# A minibinder for nucleoside 2-deoxyribosyltransferase

The target was nucleoside 2-deoxyribosyltransferase from unclassified Candidatus Saccharibacteria.

Target sequence: MKVIYLAGKNLDRANRVAKTLEDSGYSIPCNWYYNYKDDETNFGPEDEVQAVRSADVLVYLWESDQESARYEVGMAIALGKPVVVVHDNPKWFLQLPNVRAVSRDEDIIKALSEVG

Starting binder sequence: LLERFFELATSDDFLESKEEIRDVFLEALREAPPDDEFLARIIGAILGFPILRDDLEAKGDPEAIEEAKERFRRRYEAIVAASQ

Predicted structure:
């Protein structure tokens, strides 16, 4: 069973994608997008690195106006983790060999089956 | 190599330096073992900034770029402090 780190910003999008992934049998231990009222153990940098290190793959829900998720992607790349990004026109660091791009959120599961 | 990466990523020459920024990052990864947790935290925290800046450059918002540089510096400092 593969463990996923889900990186993103939009809570509704993250919850929809996370449910689809969990229904397909993936595990997403860091559920930052779920019920925000359960408080407050915000991830610090140590927690982020540990969560990404523990994951088998990072799923990156790219948006043009986001910041935290870009740092989490950087951690995954630095730690040698595969990345599946949802992006229509990936550039530069998103063209590295360990990054696989898909165009739509519904394409994530197929891409995950192809990642080692 | 990390000092050069930081300098290029925050410089006024960013757009002209994009290929060098990537090359310096990849060289730093080759020199840093993946199991060095402190270095992996620093490299990971640093790589996210040029990705962010590239998007801000496309929007053409120089004030947003300067604010992002300040947040990046504080993020780097927080990671270093938490590691030691």

Nothing was measured experimentally; all structures and binding effects were computational predictions.

## The binder's second and third helices

The first mutant introduced G44Y, I51L and D55T into helix 3 of the starting binder, which served as the template until a better design replaced it. G44 had lain lightly against target Y71, G74, M75 and A78, I51 had touched target R70 and F93, and D55 had formed a salt bridge with that arginine. With these swaps in place, predicted binding was far weaker than for the template. No reliable pose emerged, but tyrosine may have been too large for the glycine's space.

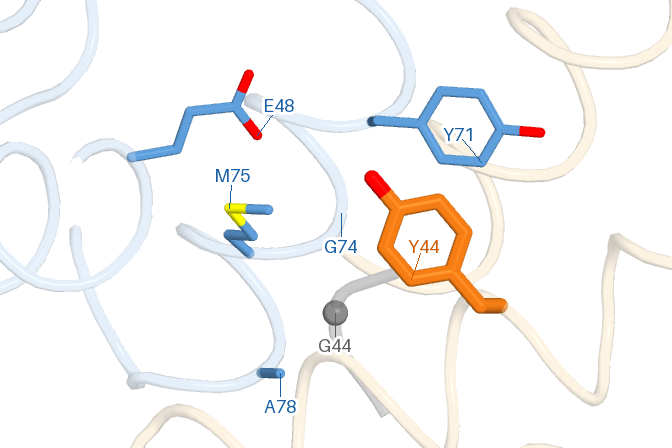
G44Y laid onto the template's pose, with the old residue in gray, the new in orange, and target residues including Y71, G74, M75 and A78 in blue. Throughout, dashed lines are the polar contacts of just the one model drawn; only those that persist from model to model count as bonds in the text.

F25G and F72S removed rings that had rested on target I77 and F93 and on target Y71, respectively. Under these swaps, modelled binding was worse. The mutant could not be placed with confidence; lost aromatic packing was a plausible cause.

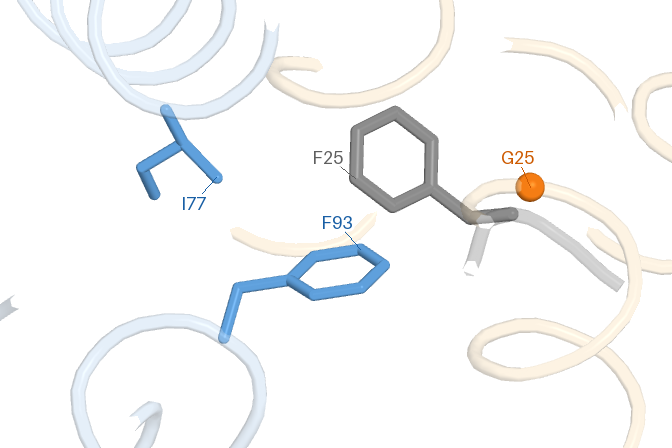
F25G beside target I77 and F93.

The next mutant combined K18L, L26R and R41M. K18 had packed against target W92 and hydrogen-bonded to it through the binder backbone, L26 had touched target L96, and R41 had met target E46 and V49. For this binder, the combination was predicted to hinder binding severely. Without a dependable pose, the loss could not be traced to any contact.

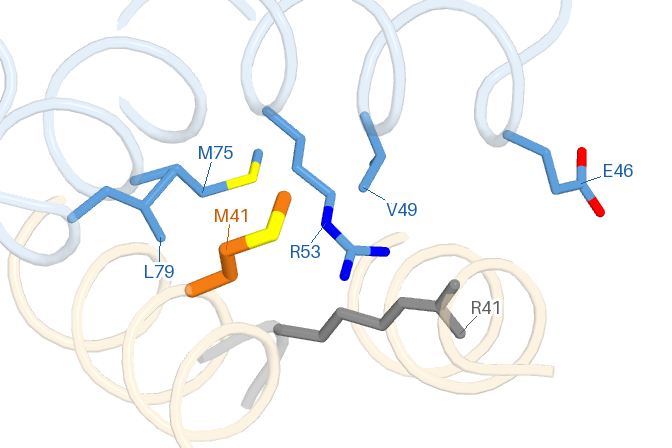
R41M among target E46, V49, R53, M75 and L79.

L47T and F49M altered helix 3, where L47 had covered target G74, I77 and F93, and F49 had met target Y71. With both in place, computed binding was much weaker than for the template. The pose was uncertain, though a short, polar threonine probably suited that nonpolar patch poorly.

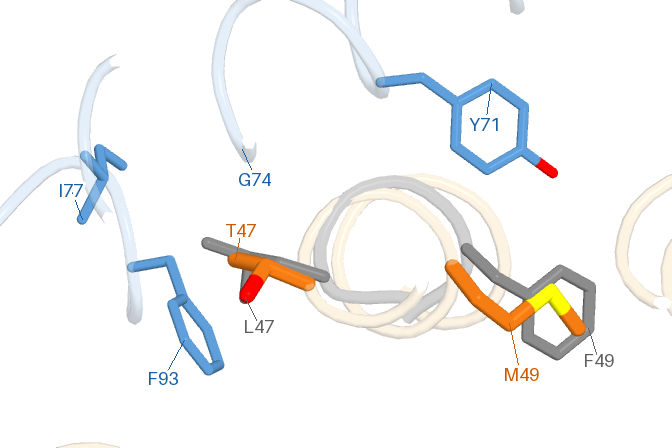
L47T and F49M with target Y71, G74, I77 and F93.

In the mutant carrying E19M and D54E, the replaced E19 had made no steady target contact, while D54 had touched target W92. Under this pair, predicted binding was better, and the mutant became the template. M19 reached W92, while E54 lay along target K91, W92 and F93 and hydrogen-bonded to the backbone of W92 and F93. Glutamate's extra methylene probably brought its carboxylate within reach, although either swap could have contributed.

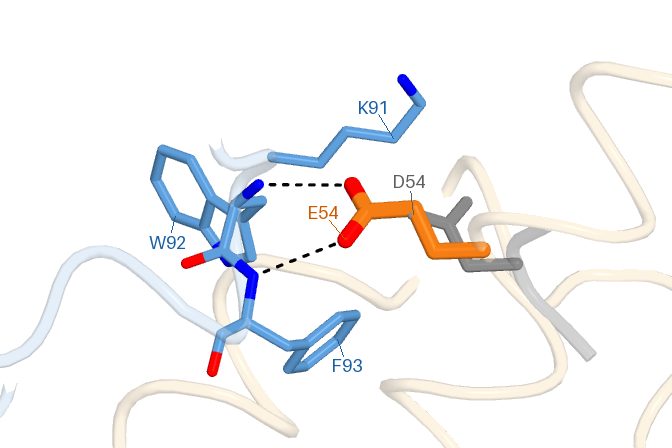
D54E beside target K91, W92 and F93.

A45F and G48Y enlarged small residues of helix 3. A45 had sat against target Y71, and G48 had grazed target R70, Y71 and G74. For this binder, the swaps were expected to hinder binding greatly. No trustworthy pose was found; the helix probably ran too close to the target to admit such rings.

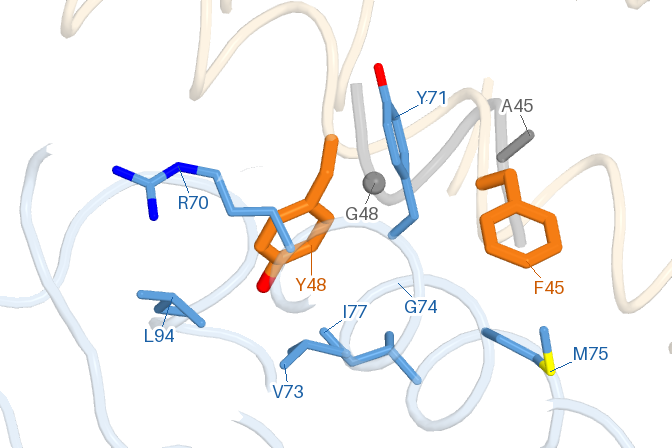
G48Y and A45F with target residues including R70, Y71 and G74.

## Around target R53 and L79

E37P and P50L added a proline at one point in helix 3 and removed one at another. E37 had touched target V49, and P50 target F93. With these swaps in place, predicted binding was stronger than for the template, and both were carried forward. P37 only brushed target V49 and R53, L50 stayed on F93, and binder L29 and R41 gained contacts with target A78 and M75, respectively. Some helix 2 contacts with target W92 and F93 lapsed, so the benefit may have come from a more regular helix 3.

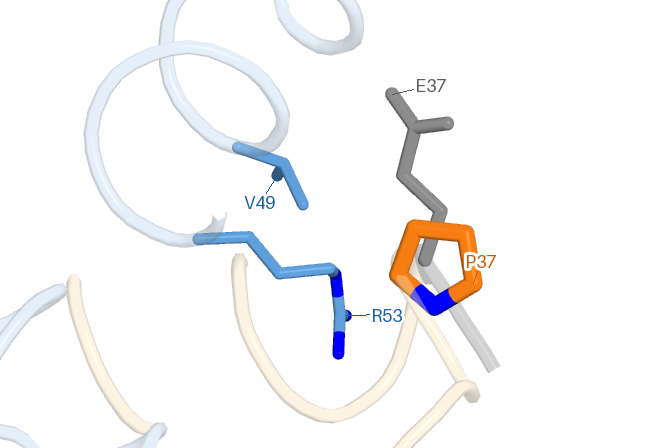
E37P near target V49 and R53.

P34R changed a loop residue that had skimmed target R53 and L79, and I43Y a helix 3 residue that had packed against target A78. Under these swaps, modelled binding was better, and the mutant became the template. The backbone of R34 hydrogen-bonded to R53 and the residue met target G80, whereas Y43 scarcely reached A78. Binder F14, K18 and M19 also recovered their lapsed contacts, so the gain may have been spread across the interface.

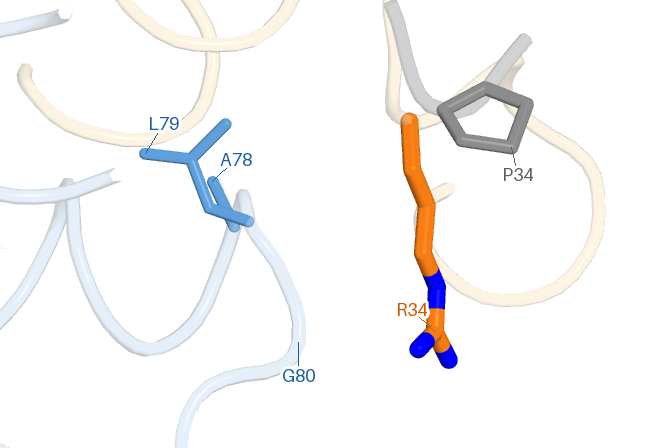
P34R beside target A78, L79 and G80.

## The target surface from K91 to P97

K18L returned, now with E77D. K18 had lain against target W92 and F93, with its backbone bonded to W92; E77 had no steady target partner. For this binder, the pair was predicted to hinder binding. L18 kept the packing but lost the hydrogen bond, making it the likelier cause, perhaps through a small backbone shift.

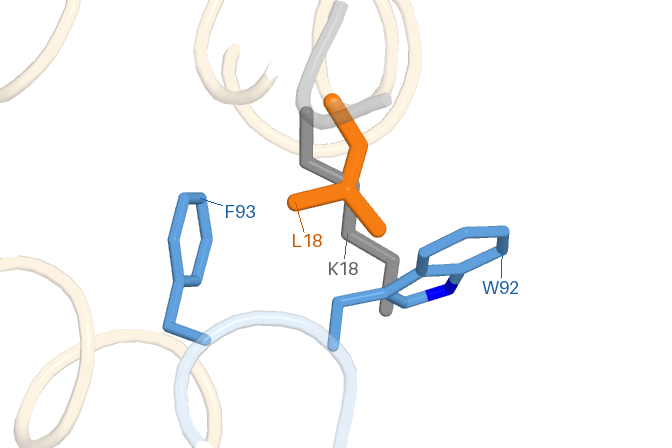
K18L with target W92 and F93.

L26R was next paired with A58E. L26 had rested on target L96, and A58 had only grazed target K91. With both in place, computed binding was weaker than for the template. R26 touched target L96 and P97, and E58 formed a salt bridge with K91, but binder R22 lost a hydrogen bond to the target W92 backbone. The contacts did not clearly explain the result, though a charge beside L96 may have been unfavorable.

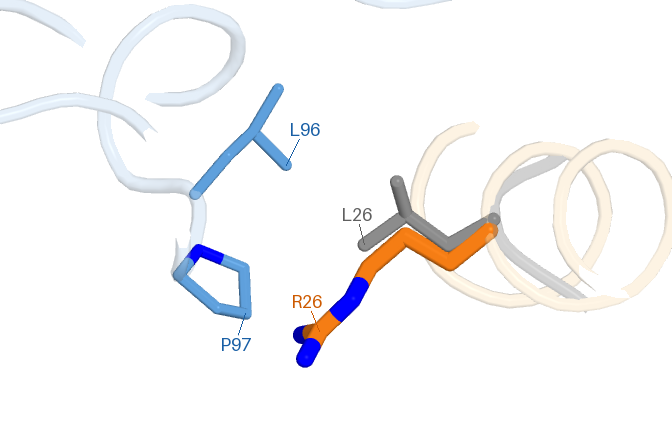
L26R beside target L96 and P97.

Another mutant joined F25V to L26R. In this template F25 had no steady target contact, while L26 lay on target L96. Under these swaps, predicted binding was worse. V25 met target W92, F93 and L96, R26 merely brushed W92, and binder K18 lost its hold on W92 and F93. Helix 2 may have settled differently around the smaller valine, although L26R had also accompanied the earlier losses.

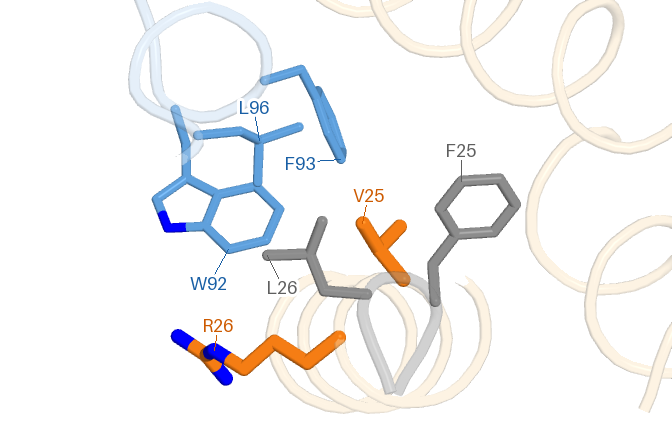
F25V and L26R with target W92, F93 and L96.

## The target's helical face and neighboring aromatic rings

Of the residues changed by E3D, V24R and A40V, only A40 had steadily touched the target, at L79. For this binder, the swaps were predicted to help binding, and all entered the template. V40 stayed on L79, binder R34 joined it there, and binder R41 gained a salt bridge with target D47. Valine may have filled the space better, though indirect effects of D3 and R24, which made no steady target contact, could not be excluded.

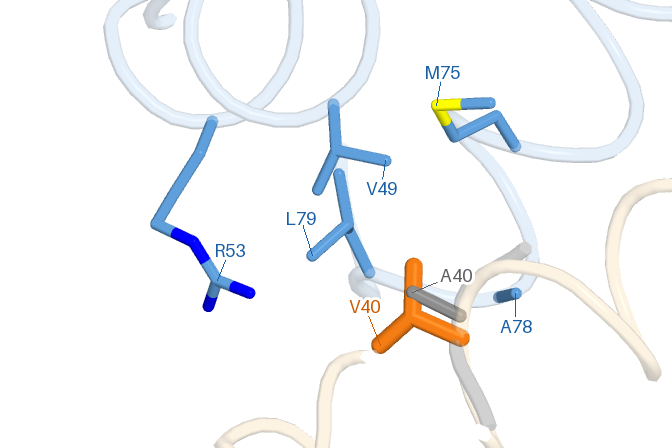
A40V among target V49, R53, M75, A78 and L79.

R22A, R34E and I51M came together. R22 had covered target W92, F93 and L96 and bonded to the target Q95 backbone; R34 had engaged target R53, L79 and G80; I51 had touched target R70, F93 and L94. With these swaps in place, modelled binding was far weaker than for the template. M51 kept its partners and added target V73, but A22 and E34 made only glancing contact. Losing the long R22 side chain plausibly loosened helix 2, where F14 and K18 also lost contacts.

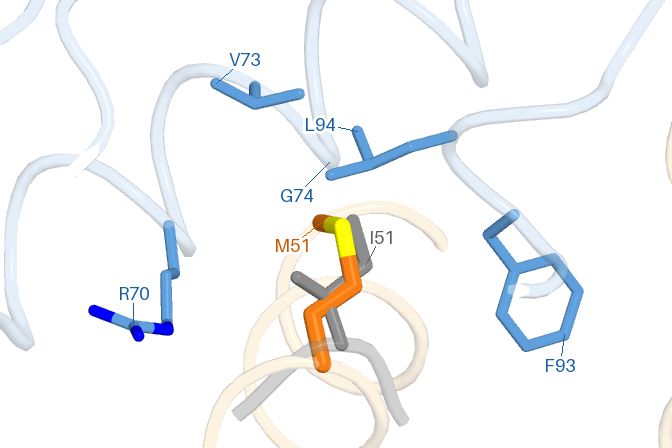
I51M among target R70, V73, G74, F93 and L94.

The following mutant carried L29V, L47P and E54D. L29 had touched target I77 and A78, L47 had covered target G74, I77 and F93, and E54 had bonded to the backbone of target W92 and F93. Under these swaps, computed binding was much worse. Neither V29 nor P47 reached I77, and D54 touched W92 without the hydrogen bonds. Shorter reach probably mattered, and proline may also have distorted helix 3.

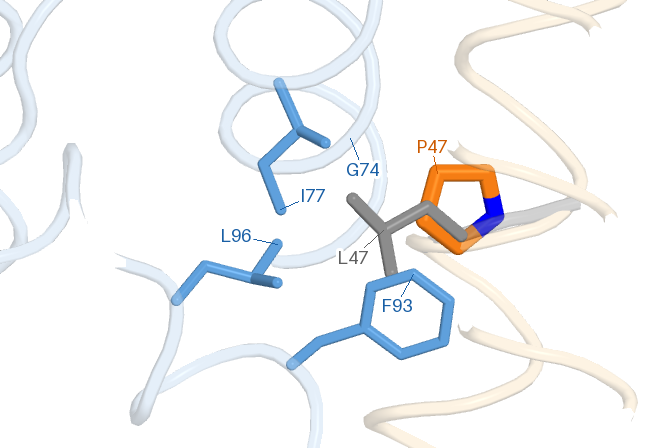
L47P with target G74, I77, F93 and L96.

M19F and E54R replaced residues that had both touched target W92, with E54 also lying along target K91 and F93. For this binder, the pair was expected to hinder binding. F19 still met W92, but R54 lost the backbone hydrogen bonds and brought a positive charge close to K91. Together with the aspartate variants, this suggested that position 54 needed both glutamate's charge and its length.

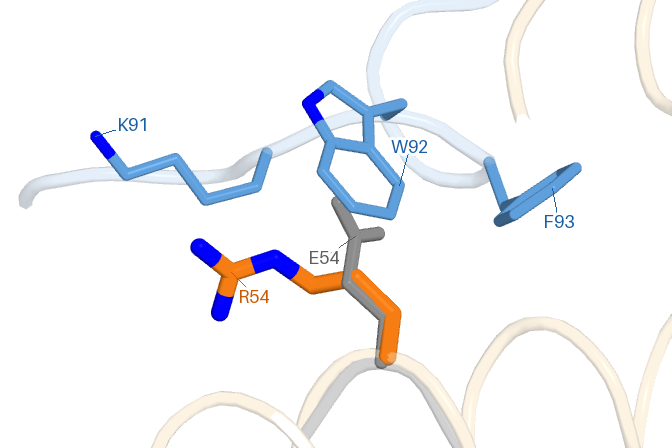
E54R beside target K91, W92 and F93.

## The rims at target E67 and W92

F14H and R71N changed a residue that had touched target F93 and another that had formed a salt bridge with target E67. With both in place, predicted binding was far weaker than for the template. H14 had no steady partner, N71 hardly reached E67, and binder D55 lost a salt bridge with target K91. Lost aromatic packing, lost charge pairing or both could have been responsible.

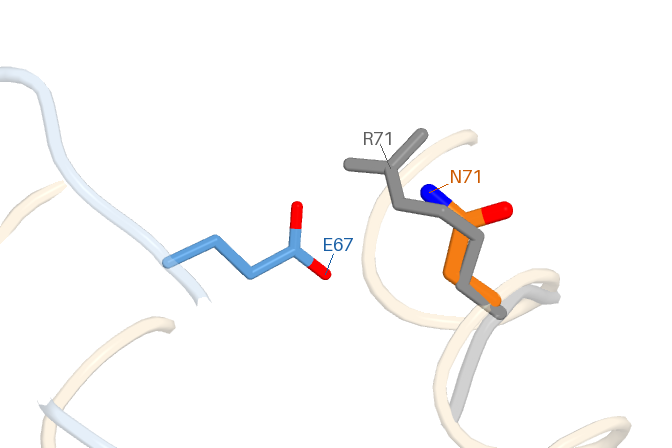
R71N near target E67.

R34A, L52F and K59E were combined next. R34 had engaged target R53, L79 and G80, L52 had touched target E67 and R70, and K59 had bonded to the target S64 backbone. Under these swaps, modelled binding was essentially unaffected, and the template was retained. A34 kept the backbone bond to R53, F52 kept leucine's partners, and E59 only skimmed S64. The original side chains thus seemed replaceable, unless opposing effects had cancelled.

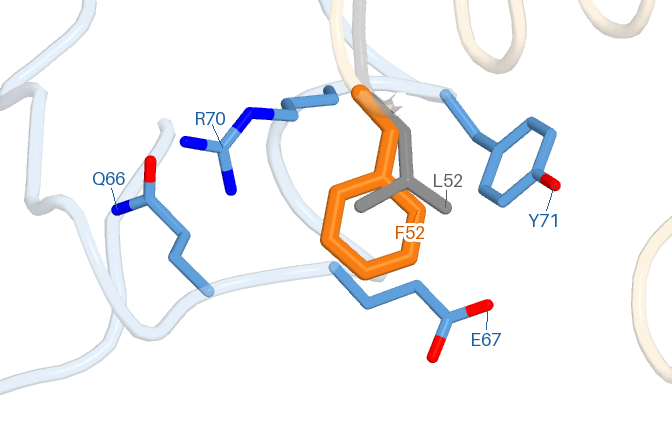
L52F with target Q66, E67, R70 and Y71.

M19P and S83A replaced a methionine lying on target W92 and a serine with no steady target contact. For this binder, the swaps were predicted to hinder binding. P19 still touched W92, and binder R22 gained a bond to that residue's backbone, but binder K18 lost its bond to W92 and binder R41 its bridge to target D47. Proline, lacking an amide hydrogen, may have disturbed helix 2.

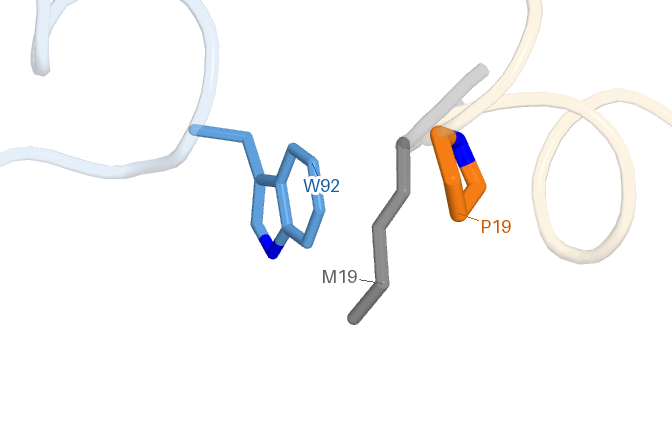
M19P beside target W92.

K18P and R71T altered the lysine that had engaged target W92 and F93 and the arginine paired with target E67. With these swaps in place, computed binding was much weaker than for the template. P18 retained only packing against W92, T71 scarcely met E67, and binder D55 lost its bridge to target K91. Like asparagine, threonine probably lacked the reach and charge that E67 favored, though the proline could have shared the blame.

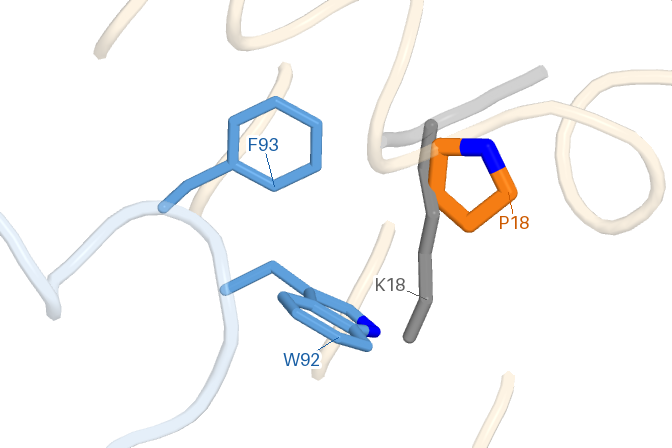
K18P with target W92 and F93.

## The whole interface

The best design carried E19M, P34R, E37P, I43Y, P50L and D54E, together with the later E3D, V24R and A40V. It was predicted to bind far better than the starting binder, and its interface was modelled with confidence.

Final binder sequence: LLDRFFELATSDDFLESKMEIRDRFLEALREAPRDDPFLVRIYGAILGFLILREDLEAKGDPEAIEEAKERFRRRYEAIVAASQ

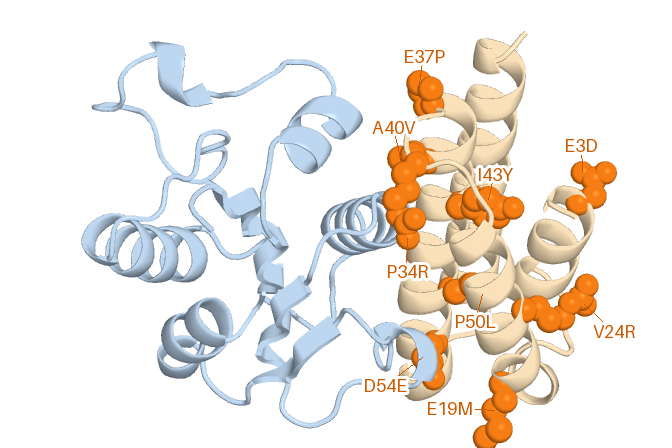
The final complex, with the target in pale blue, the binder in pale orange and side chains that differ from the start as orange spheres.

Because swaps always came in groups, preferences at single positions remained inferences. The predictions favored a binder that surrounded target W92 and F93 with the nonpolar F14, M19, L50 and I51, the long K18 and R22, and a glutamate at 54 able to reach the target backbone. They favored aliphatic side chains on the neighboring surface: L26 on target L96, L29 and L47 around target I77, and V40 on target L79. Around this core they favored complementary charges, with binder R71 facing target E67 and binder D55 facing target R70 and K91.

Along target Y71 and G74, the preferred designs kept binder positions 44, 45 and 48 small, with the rings of F49 and F72 against Y71. The predictions argued against bulk at those small positions, proline at binder 18, 19 or 47, arginine at 26 or 54, and shorter side chains at 22, 25 or 71.